# Side-chain swaps in a nanobody against a bacterial ACT domain protein

The target was a bacterial protein containing an ACT domain, a small fold often found in regulatory roles. Its site combined a helical patch, including Leu17, Gly18 and Cys21, with strand residues, chiefly the run from Asn30 to Phe36 together with Arg39 and Glu49. All structures and effects on binding described here were predicted by computer, and none was measured at the bench.

Target sequence: VYDVTLDLTISNDAGVLGRVCSLIGEHKANISDLRFVDRKPDFYRLLVEVELRGISHLHQVMTALDAETAIAQVTRSRDPSLRP

Starting nanobody sequence: QVQLQESGGGLVQAGGSLRLSCAASGRTSSIFAVGWFRQAPGKEREFVAAILLAADLTKYVDSVKGRFTISRDNSKNTVYLEMNSLKPEDTAVYYCGANAEGLRYSSRAEHYDYWGQGTQVTVSS

A model of the two together, with the target as the first chain:
Amino acid sequence: VYDVTLDLTISNDAGVLGRVCSLIGEHKANISDLRFVDRKPDFYRLLVEVELRGISHLHQVMTALDAETAIAQVTRSRDPSLRP
Amino acid sequence: QVQLQESGGGLVQAGGSLRLSCAASGRTSSIFAVGWFRQAPGKEREFVAAILLAADLTKYVDSVKGRFTISRDNSKNTVYLEMNSLKPEDTAVYYCGANAEGLRYSSRAEHYDYWGQGTQVTVSS
Repeated sequence: VYDVTLDLTISNDAGVLGRVCSLIGEHKANISDLRFVDRKPDFYRLLVEVELRGISHLHQVMTALDAETAIAQVTRSRDPSLRP
Repeated sequence: QVQLQESGGGLVQAGGSLRLSCAASGRTSSIFAVGWFRQAPGKEREFVAAILLAADLTKYVDSVKGRFTISRDNSKNTVYLEMNSLKPEDTAVYYCGANAEGLRYSSRAEHYDYWGQGTQVTVSS
């Protein structure tokens, strides 16, 4: 199991947080930590720590998130701030 | 300000069941996540389970998976921990904690801002 932090910029629409969690779960990744780090009028920034099987699994999850219209950006974070 | 009160603890034989309740009052609309933790004598407070209220996302420490279920009832501002197939090693004081200030869902106790008083669970062999 690998812990990877995903940095998401999402719309502030109702239900988008739920959709993010559902997509990650549909691709068999466990969420170990989740935190909002910035809330702007139109966009929220969200750090999500996920447990994955490896790099192929990470790409599968990121591809699914990137395809969702309510998610404006998904990147892999190497910033340890989620783990303080 | 958020106040939490646990209830439902007690003495039960191994293999038995209990349901703990964590009743919230005060500014309950600010609660982002609720976690259950437990503490046996001489040990640090251990994560048991958490729920992210907006998404009904749940997580559990491995030792309780399949035996414990965290859930909520928004009409009563109450979070539950249903404990089945209890073992002597589950004996502890159980605390509920709420994250209401930082918008964080976590297994770490330091990320919870408000705590209840605890309820004792004792599992006899």

Residues are numbered sequentially along each chain, without an antibody numbering scheme. In the starting model, the nanobody's CDR3 loop lay along the target's strand, while CDR1 and CDR2 met neighbouring hydrophobic side chains. Each design was built from, and compared with, the best one so far, called the parent.

## The contacts around target Ile31 and Ser32

The first design combined two binder swaps, Leu57 to Ile in CDR2 and Ser107 to Ala in CDR3, and was a poorer predicted binder. Leu57 had rested against target Ile31, whereas isoleucine met Cys21 instead. Ala107 lost the serine's faint contact with target Ser32, and binder Leu52 parted from target Leu34. Reduced hydrophobic contact with the strand may have been the cost, but neither swap could be blamed individually. The starting design remained the parent.

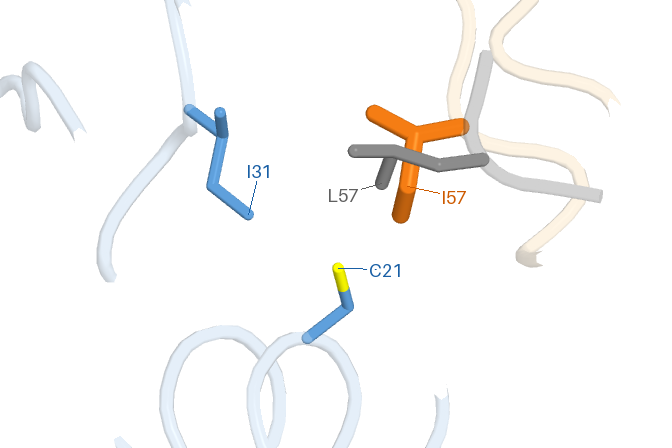
Binder Leu57 to Ile beside target Cys21 and Ile31, with the old side chain gray, the new one orange and target residues blue. Here and below, any dashes link polar atoms that lie close in one sampled model; a bond that most other predictions lack is treated as absent in the text.

Swapping Tyr105 to Phe in CDR3 came out far behind in the prediction. The tyrosine had lain against target Ile31 and Leu34 and shared a backbone hydrogen bond with Leu34, but the variant could not be placed reliably. Only a hydroxyl had been removed, and no hydrogen bond to the target had been assigned to it, so the contacts did not explain the loss.

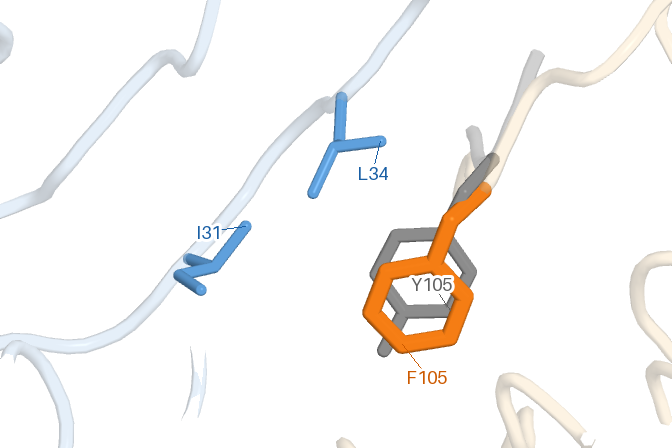
Binder Tyr105 to Phe, with target Ile31 and Leu34.

With Tyr105 to Trp, the modelled interface deteriorated sharply. Tryptophan offered a larger aromatic surface to the same two hydrophobic residues, yet no trustworthy binding arrangement emerged in this parent.

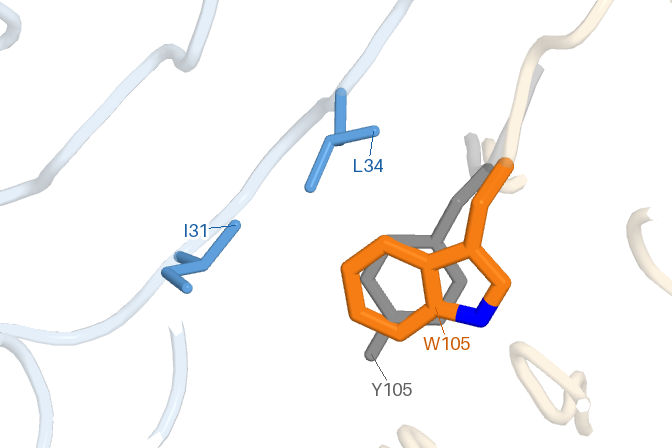
Binder Tyr105 to Trp, with target Ile31 and Leu34.

Tyr105 to Val was predicted to destabilize the complex severely, again leaving the nanobody's position uncertain. A short, branched side chain could hardly cover the surface that a ring had, but size alone could not account for all three results. Tyr105 was retained.

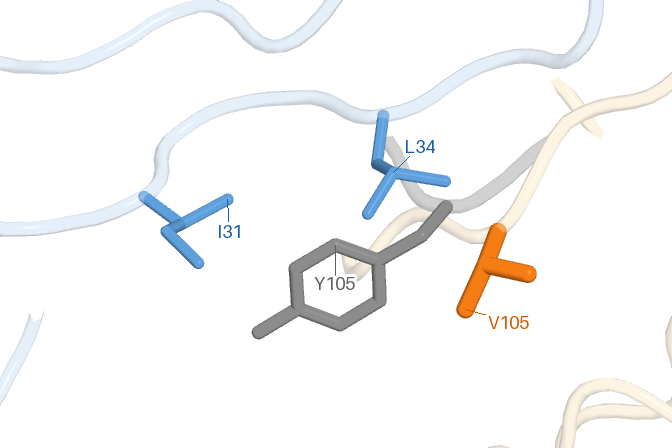
Binder Tyr105 to Val, with target Ile31 and Leu34.

Ser107 to Leu gave a better predicted binder and became the parent. Where serine had only grazed target Ser32, leucine settled against it, plausibly burying more surface along the strand. Binder Lys59 also exchanged its hydrogen bond to the Ser32 backbone for a salt bridge with target Glu51, so the benefit may not have been purely local.

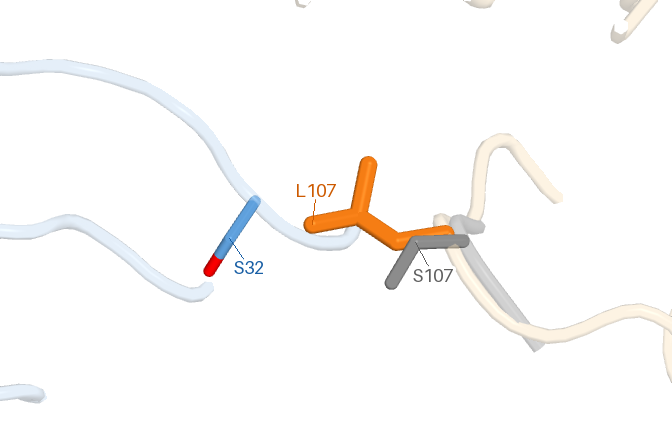
Binder Ser107 to Leu, with target Ser32.

On this parent, Tyr105 to Trp came out about level in the prediction. The tryptophan kept the backbone bond to target Leu34 and spread across Ile31, Ser32, Asp33 and Leu34. The wider contact brought no clear gain, and the swap was not adopted. Leu107 had nevertheless made a previously damaging swap tolerable, perhaps by anchoring the loop.

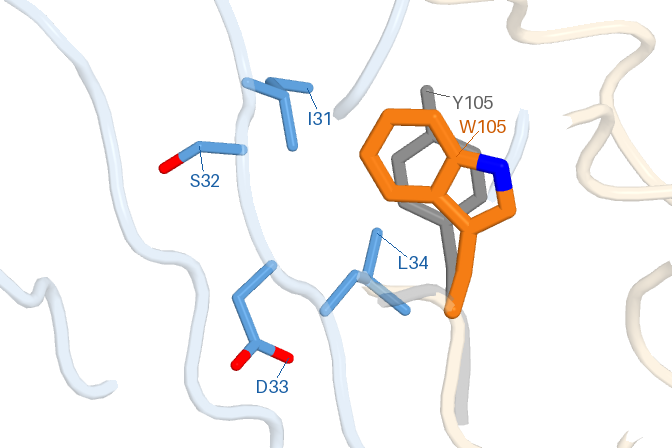
Binder Tyr105 to Trp, with target Ile31, Ser32, Asp33 and Leu34.

## The hydrophobic patch between helix and strand

Phe32 to Trp, in the binder's CDR1, was a much poorer predicted binder and was discarded. The phenylalanine had fitted among target Leu17, Leu34 and Phe36, while the variant had no dependable placement. The double ring may have been too bulky for that space, or its polar NH ill suited to such oily surroundings.

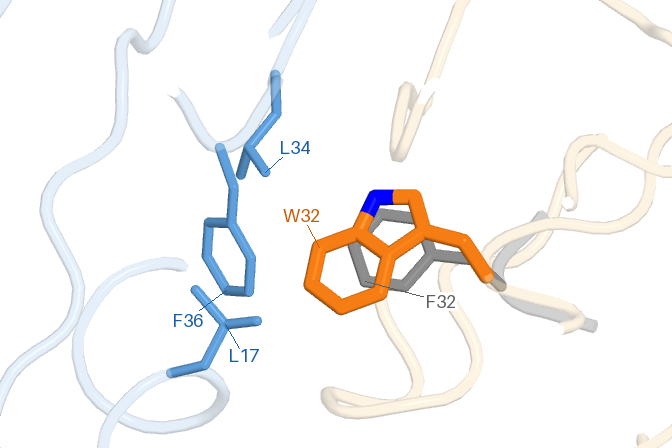
Binder Phe32 to Trp, with target Leu17, Leu34 and Phe36.

The paired CDR2 swaps Ala55 to Ile and Leu57 to Phe improved the modelled interface. Ala55 had reached only target Cys21, but isoleucine also covered Leu17 and Gly18, where the lack of a side chain lets a partner approach the helix closely. Phe57 kept the contact with target Ile31 and added Cys21, bridging strand and helix.

Elsewhere, binder Leu52 gained target Leu17 as binder Phe32 lost it. Lys59 traded its salt bridge for a hydrogen bond to target Asn30, and Arg104 drew against target Asp33. Fuller coverage of the hydrophobic patch was a likely reason for the gain, though the credit could not be divided between the swaps. Both were carried forward.

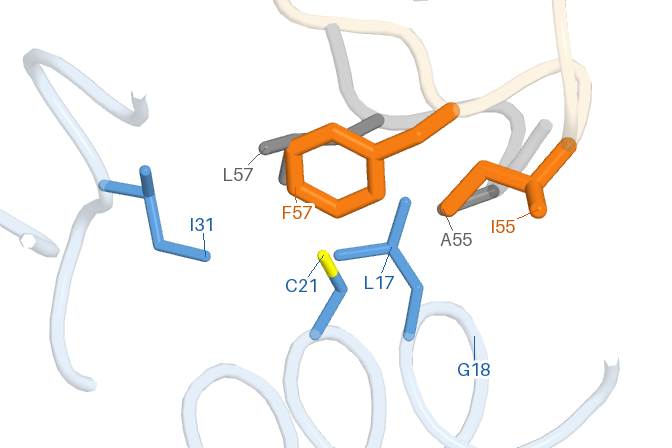
Binder Ala55 to Ile and Leu57 to Phe, with target Leu17, Gly18, Cys21 and Ile31.

## CDR3 along the target strand

Ser106 to Tyr was predicted to destabilize the complex heavily. In the parent, this binder serine formed hydrogen bonds with the backbone of target Ser32 and with Asp33. The variant yielded no reliable complex, probably because tyrosine carries its hydroxyl at the far end of a large ring and could not reproduce those close-range bonds. Serine stayed.

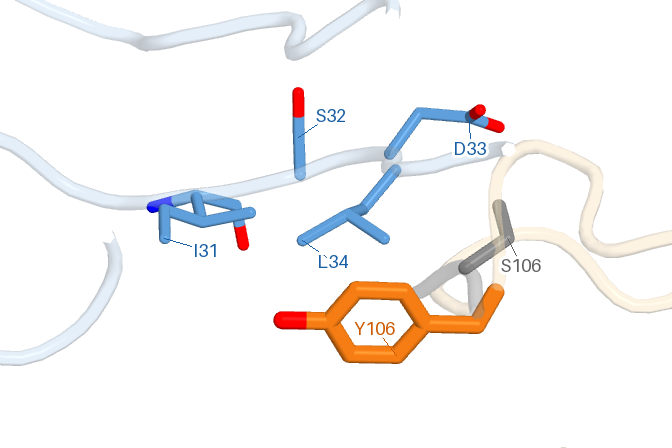
Binder Ser106 to Tyr, laid onto the parent's pose, with target Ile31, Ser32, Asp33 and Leu34.

Leu103 to Pro left predicted binding essentially unchanged and was not kept. Proline preserved both the contact with target Phe36 and the backbone hydrogen bond to it, presumably through its carbonyl, since it has no backbone NH. It no longer reached target Arg39, and Asp33 lost its hydrogen bond from binder Ser106 and its close fit with Arg104. Those contacts appeared dispensable here, or were offset by a stiffer loop.

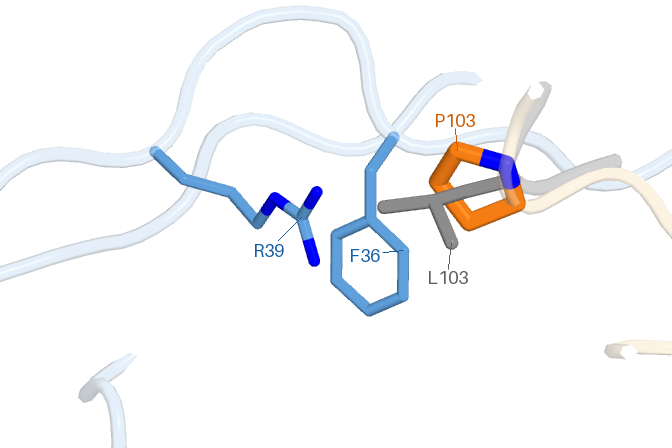
Binder Leu103 to Pro, with target Phe36 and Arg39.

Tyr105 to Trp, now made alongside Ile55, Phe57 and Leu107, came out ahead in the prediction and became the parent. By this stage the tyrosine touched only target Leu34. Tryptophan kept the backbone bond to that residue but lay against Ile31 and Ser32, while binder Ile55 lost its contact with target Cys21. The larger ring may have recovered strand surface that tyrosine no longer covered. The same swap had thus been harmful, neutral and helpful, depending on the rest of the binder.

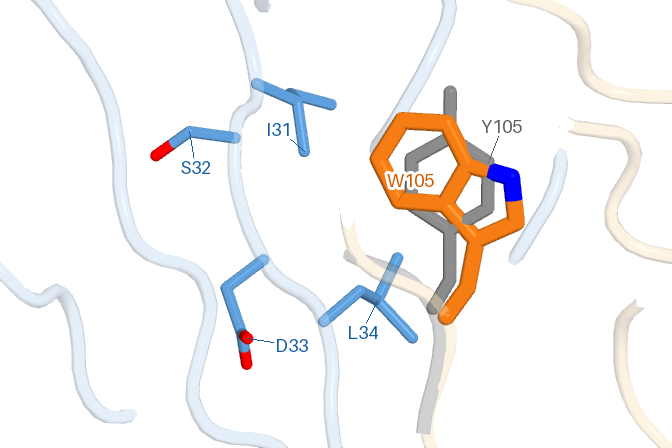
Binder Tyr105 to Trp, with target Ile31, Ser32, Asp33 and Leu34.

Combining Phe57 to Leu with Ser106 to Leu produced a far poorer predicted binder, which was set aside. No credible pose remained. The swaps removed both the ring spanning target Cys21 and Ile31 and the hydroxyl beside Ser32 and Asp33. Earlier parents had tolerated Leu57, and another bulky residue at 106 had fared badly, which cast suspicion on Leu106 without isolating it.

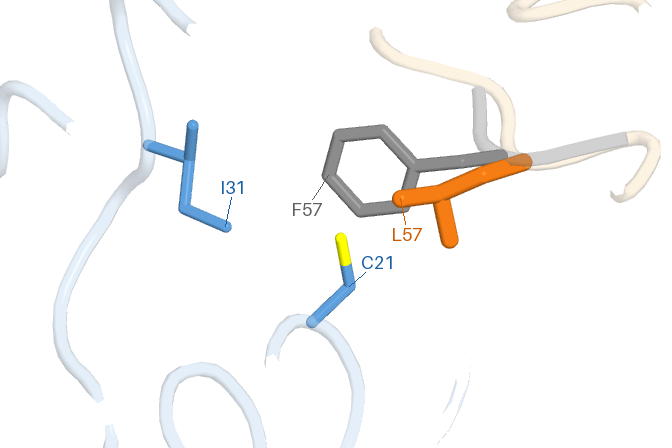
Binder Phe57 to Leu, laid onto the parent's pose, with target Cys21 and Ile31.

With Leu103 to Gly, the modelled interface deteriorated, so leucine was retained. Glycine merely brushed target Leu34, Arg35 and Phe36, giving up the backbone bond to Phe36 and the close contacts with it and Arg39. A new hydrogen bond from binder His111 to target Asp33 did not compensate. Together with the proline result, this suggested that position 103 needed enough side chain and backbone restraint to hold on to Phe36.

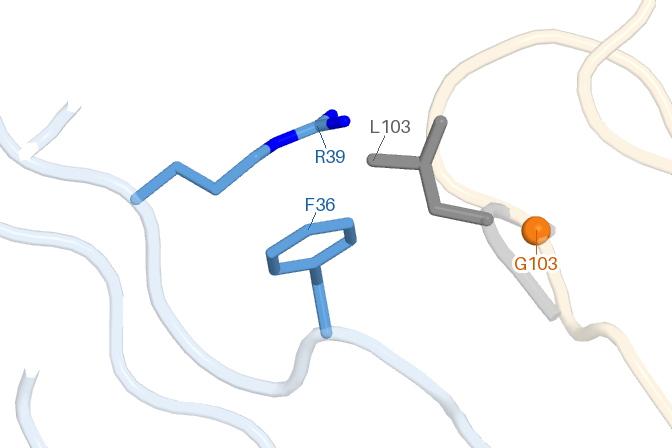
Binder Leu103 to Gly, with target Phe36 and Arg39.

His111 to Asn, later in CDR3, made no appreciable difference to the prediction and was not adopted. Histidine had scarcely reached target Asp33, whereas asparagine formed a hydrogen bond with it. That aspartate already had polar partners in binder Arg104 and Ser106, so another may have added little.

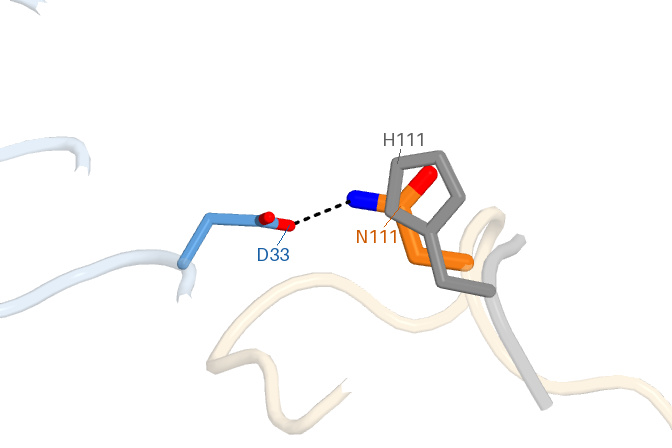
Binder His111 to Asn, with target Asp33.

## CDR2 and its neighbours

Leu52 to Met finished roughly even with the parent in the prediction. The binder's leucine had touched target Leu17 and Leu34, and methionine kept only Leu34. A hydrophobic residue of similar size seemed sufficient, perhaps because binder Ile55 also covered Leu17. Leucine stayed in place.

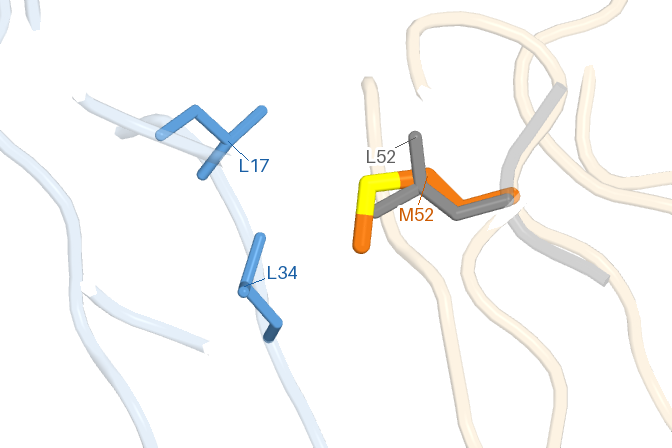
Binder Leu52 to Met, with target Leu17 and Leu34.

Phe57 to Asn, made together with Arg104 to Lys in CDR3, fell far behind in the prediction. The design could not be positioned with confidence and was dropped. Asparagine put a polar amide where a ring had met target Cys21 and Ile31. Arg104 had formed a salt bridge with target Asp33 and lain against Arg35 despite their like charges. Lysine kept the charge but lacked the flat guanidinium group that can stack on another arginine. Either swap, or both, could have been responsible.

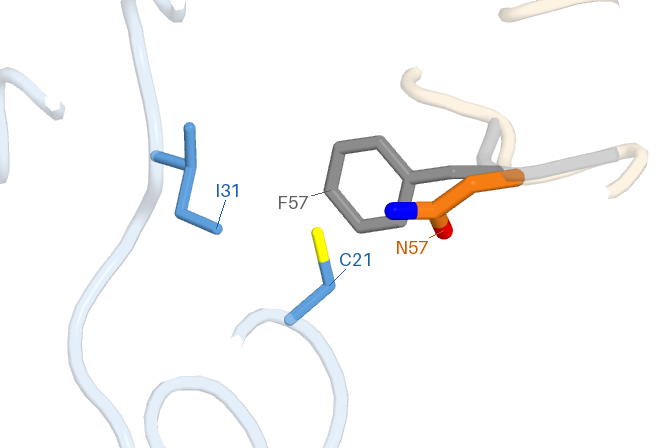
Binder Phe57 to Asn, laid onto the parent's pose, with target Cys21 and Ile31.

Phe57 to Pro was predicted to destabilize the complex greatly, and it too lacked a convincing bound arrangement. Proline was probably too short to span target Cys21 and Ile31, and its constrained backbone may have distorted CDR2. The parent was unchanged.

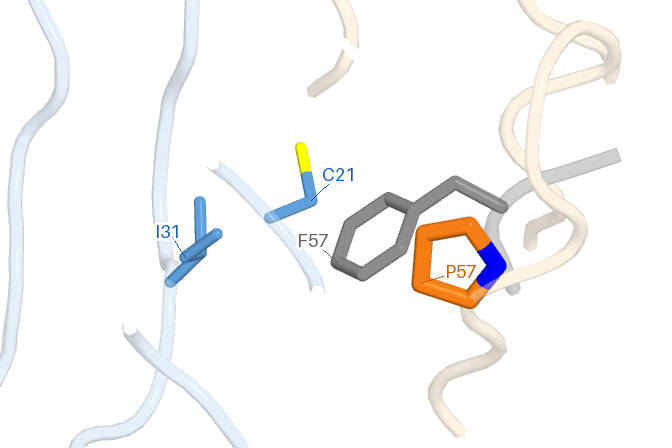
Binder Phe57 to Pro, with target Cys21 and Ile31.

## The interface as a whole

The best design carried Ala55 to Ile, Leu57 to Phe, Tyr105 to Trp and Ser107 to Leu. It was a far better predicted binder than the starting nanobody, and its interface was modelled with confidence.

Final nanobody sequence: QVQLQESGGGLVQAGGSLRLSCAASGRTSSIFAVGWFRQAPGKEREFVAAILLAIDFTKYVDSVKGRFTISRDNSKNTVYLEMNSLKPEDTAVYYCGANAEGLRWSLRAEHYDYWGQGTQVTVSS

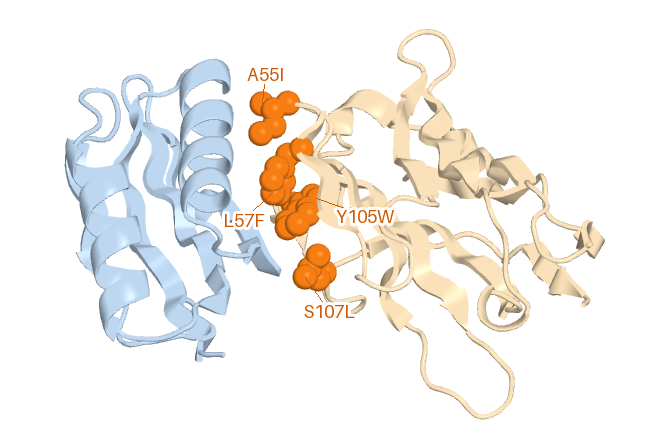
The final complex, with the target pale blue, the binder pale orange and side chains differing from the start as orange spheres.

The predictions favored a CDR3 fastened along the target strand by backbone hydrogen bonds, from binder positions 103, 105 and 107 to target Phe36, Leu34 and Ser32. Leucine or proline served at 103, leucine was preferred at 107, and tryptophan paid off at 105 only after its surroundings had changed. Target Asp33 was met by a small polar Ser106 and by salt bridges from Arg104 and Arg108, the latter also reaching target Glu49.

On the hydrophobic patch, the models favored keeping binder Phe32 against target Phe36, with leucine or methionine at 52 against Leu34, and pairing Ile55 on Leu17 with Phe57 across Cys21 and Ile31. They disfavored tryptophan at 32, proline at 57, glycine at 103, bulk at 106 and, in the starting context, phenylalanine, tryptophan or valine at 105. Asparagine at 57 and lysine at 104 were disfavored as a pair.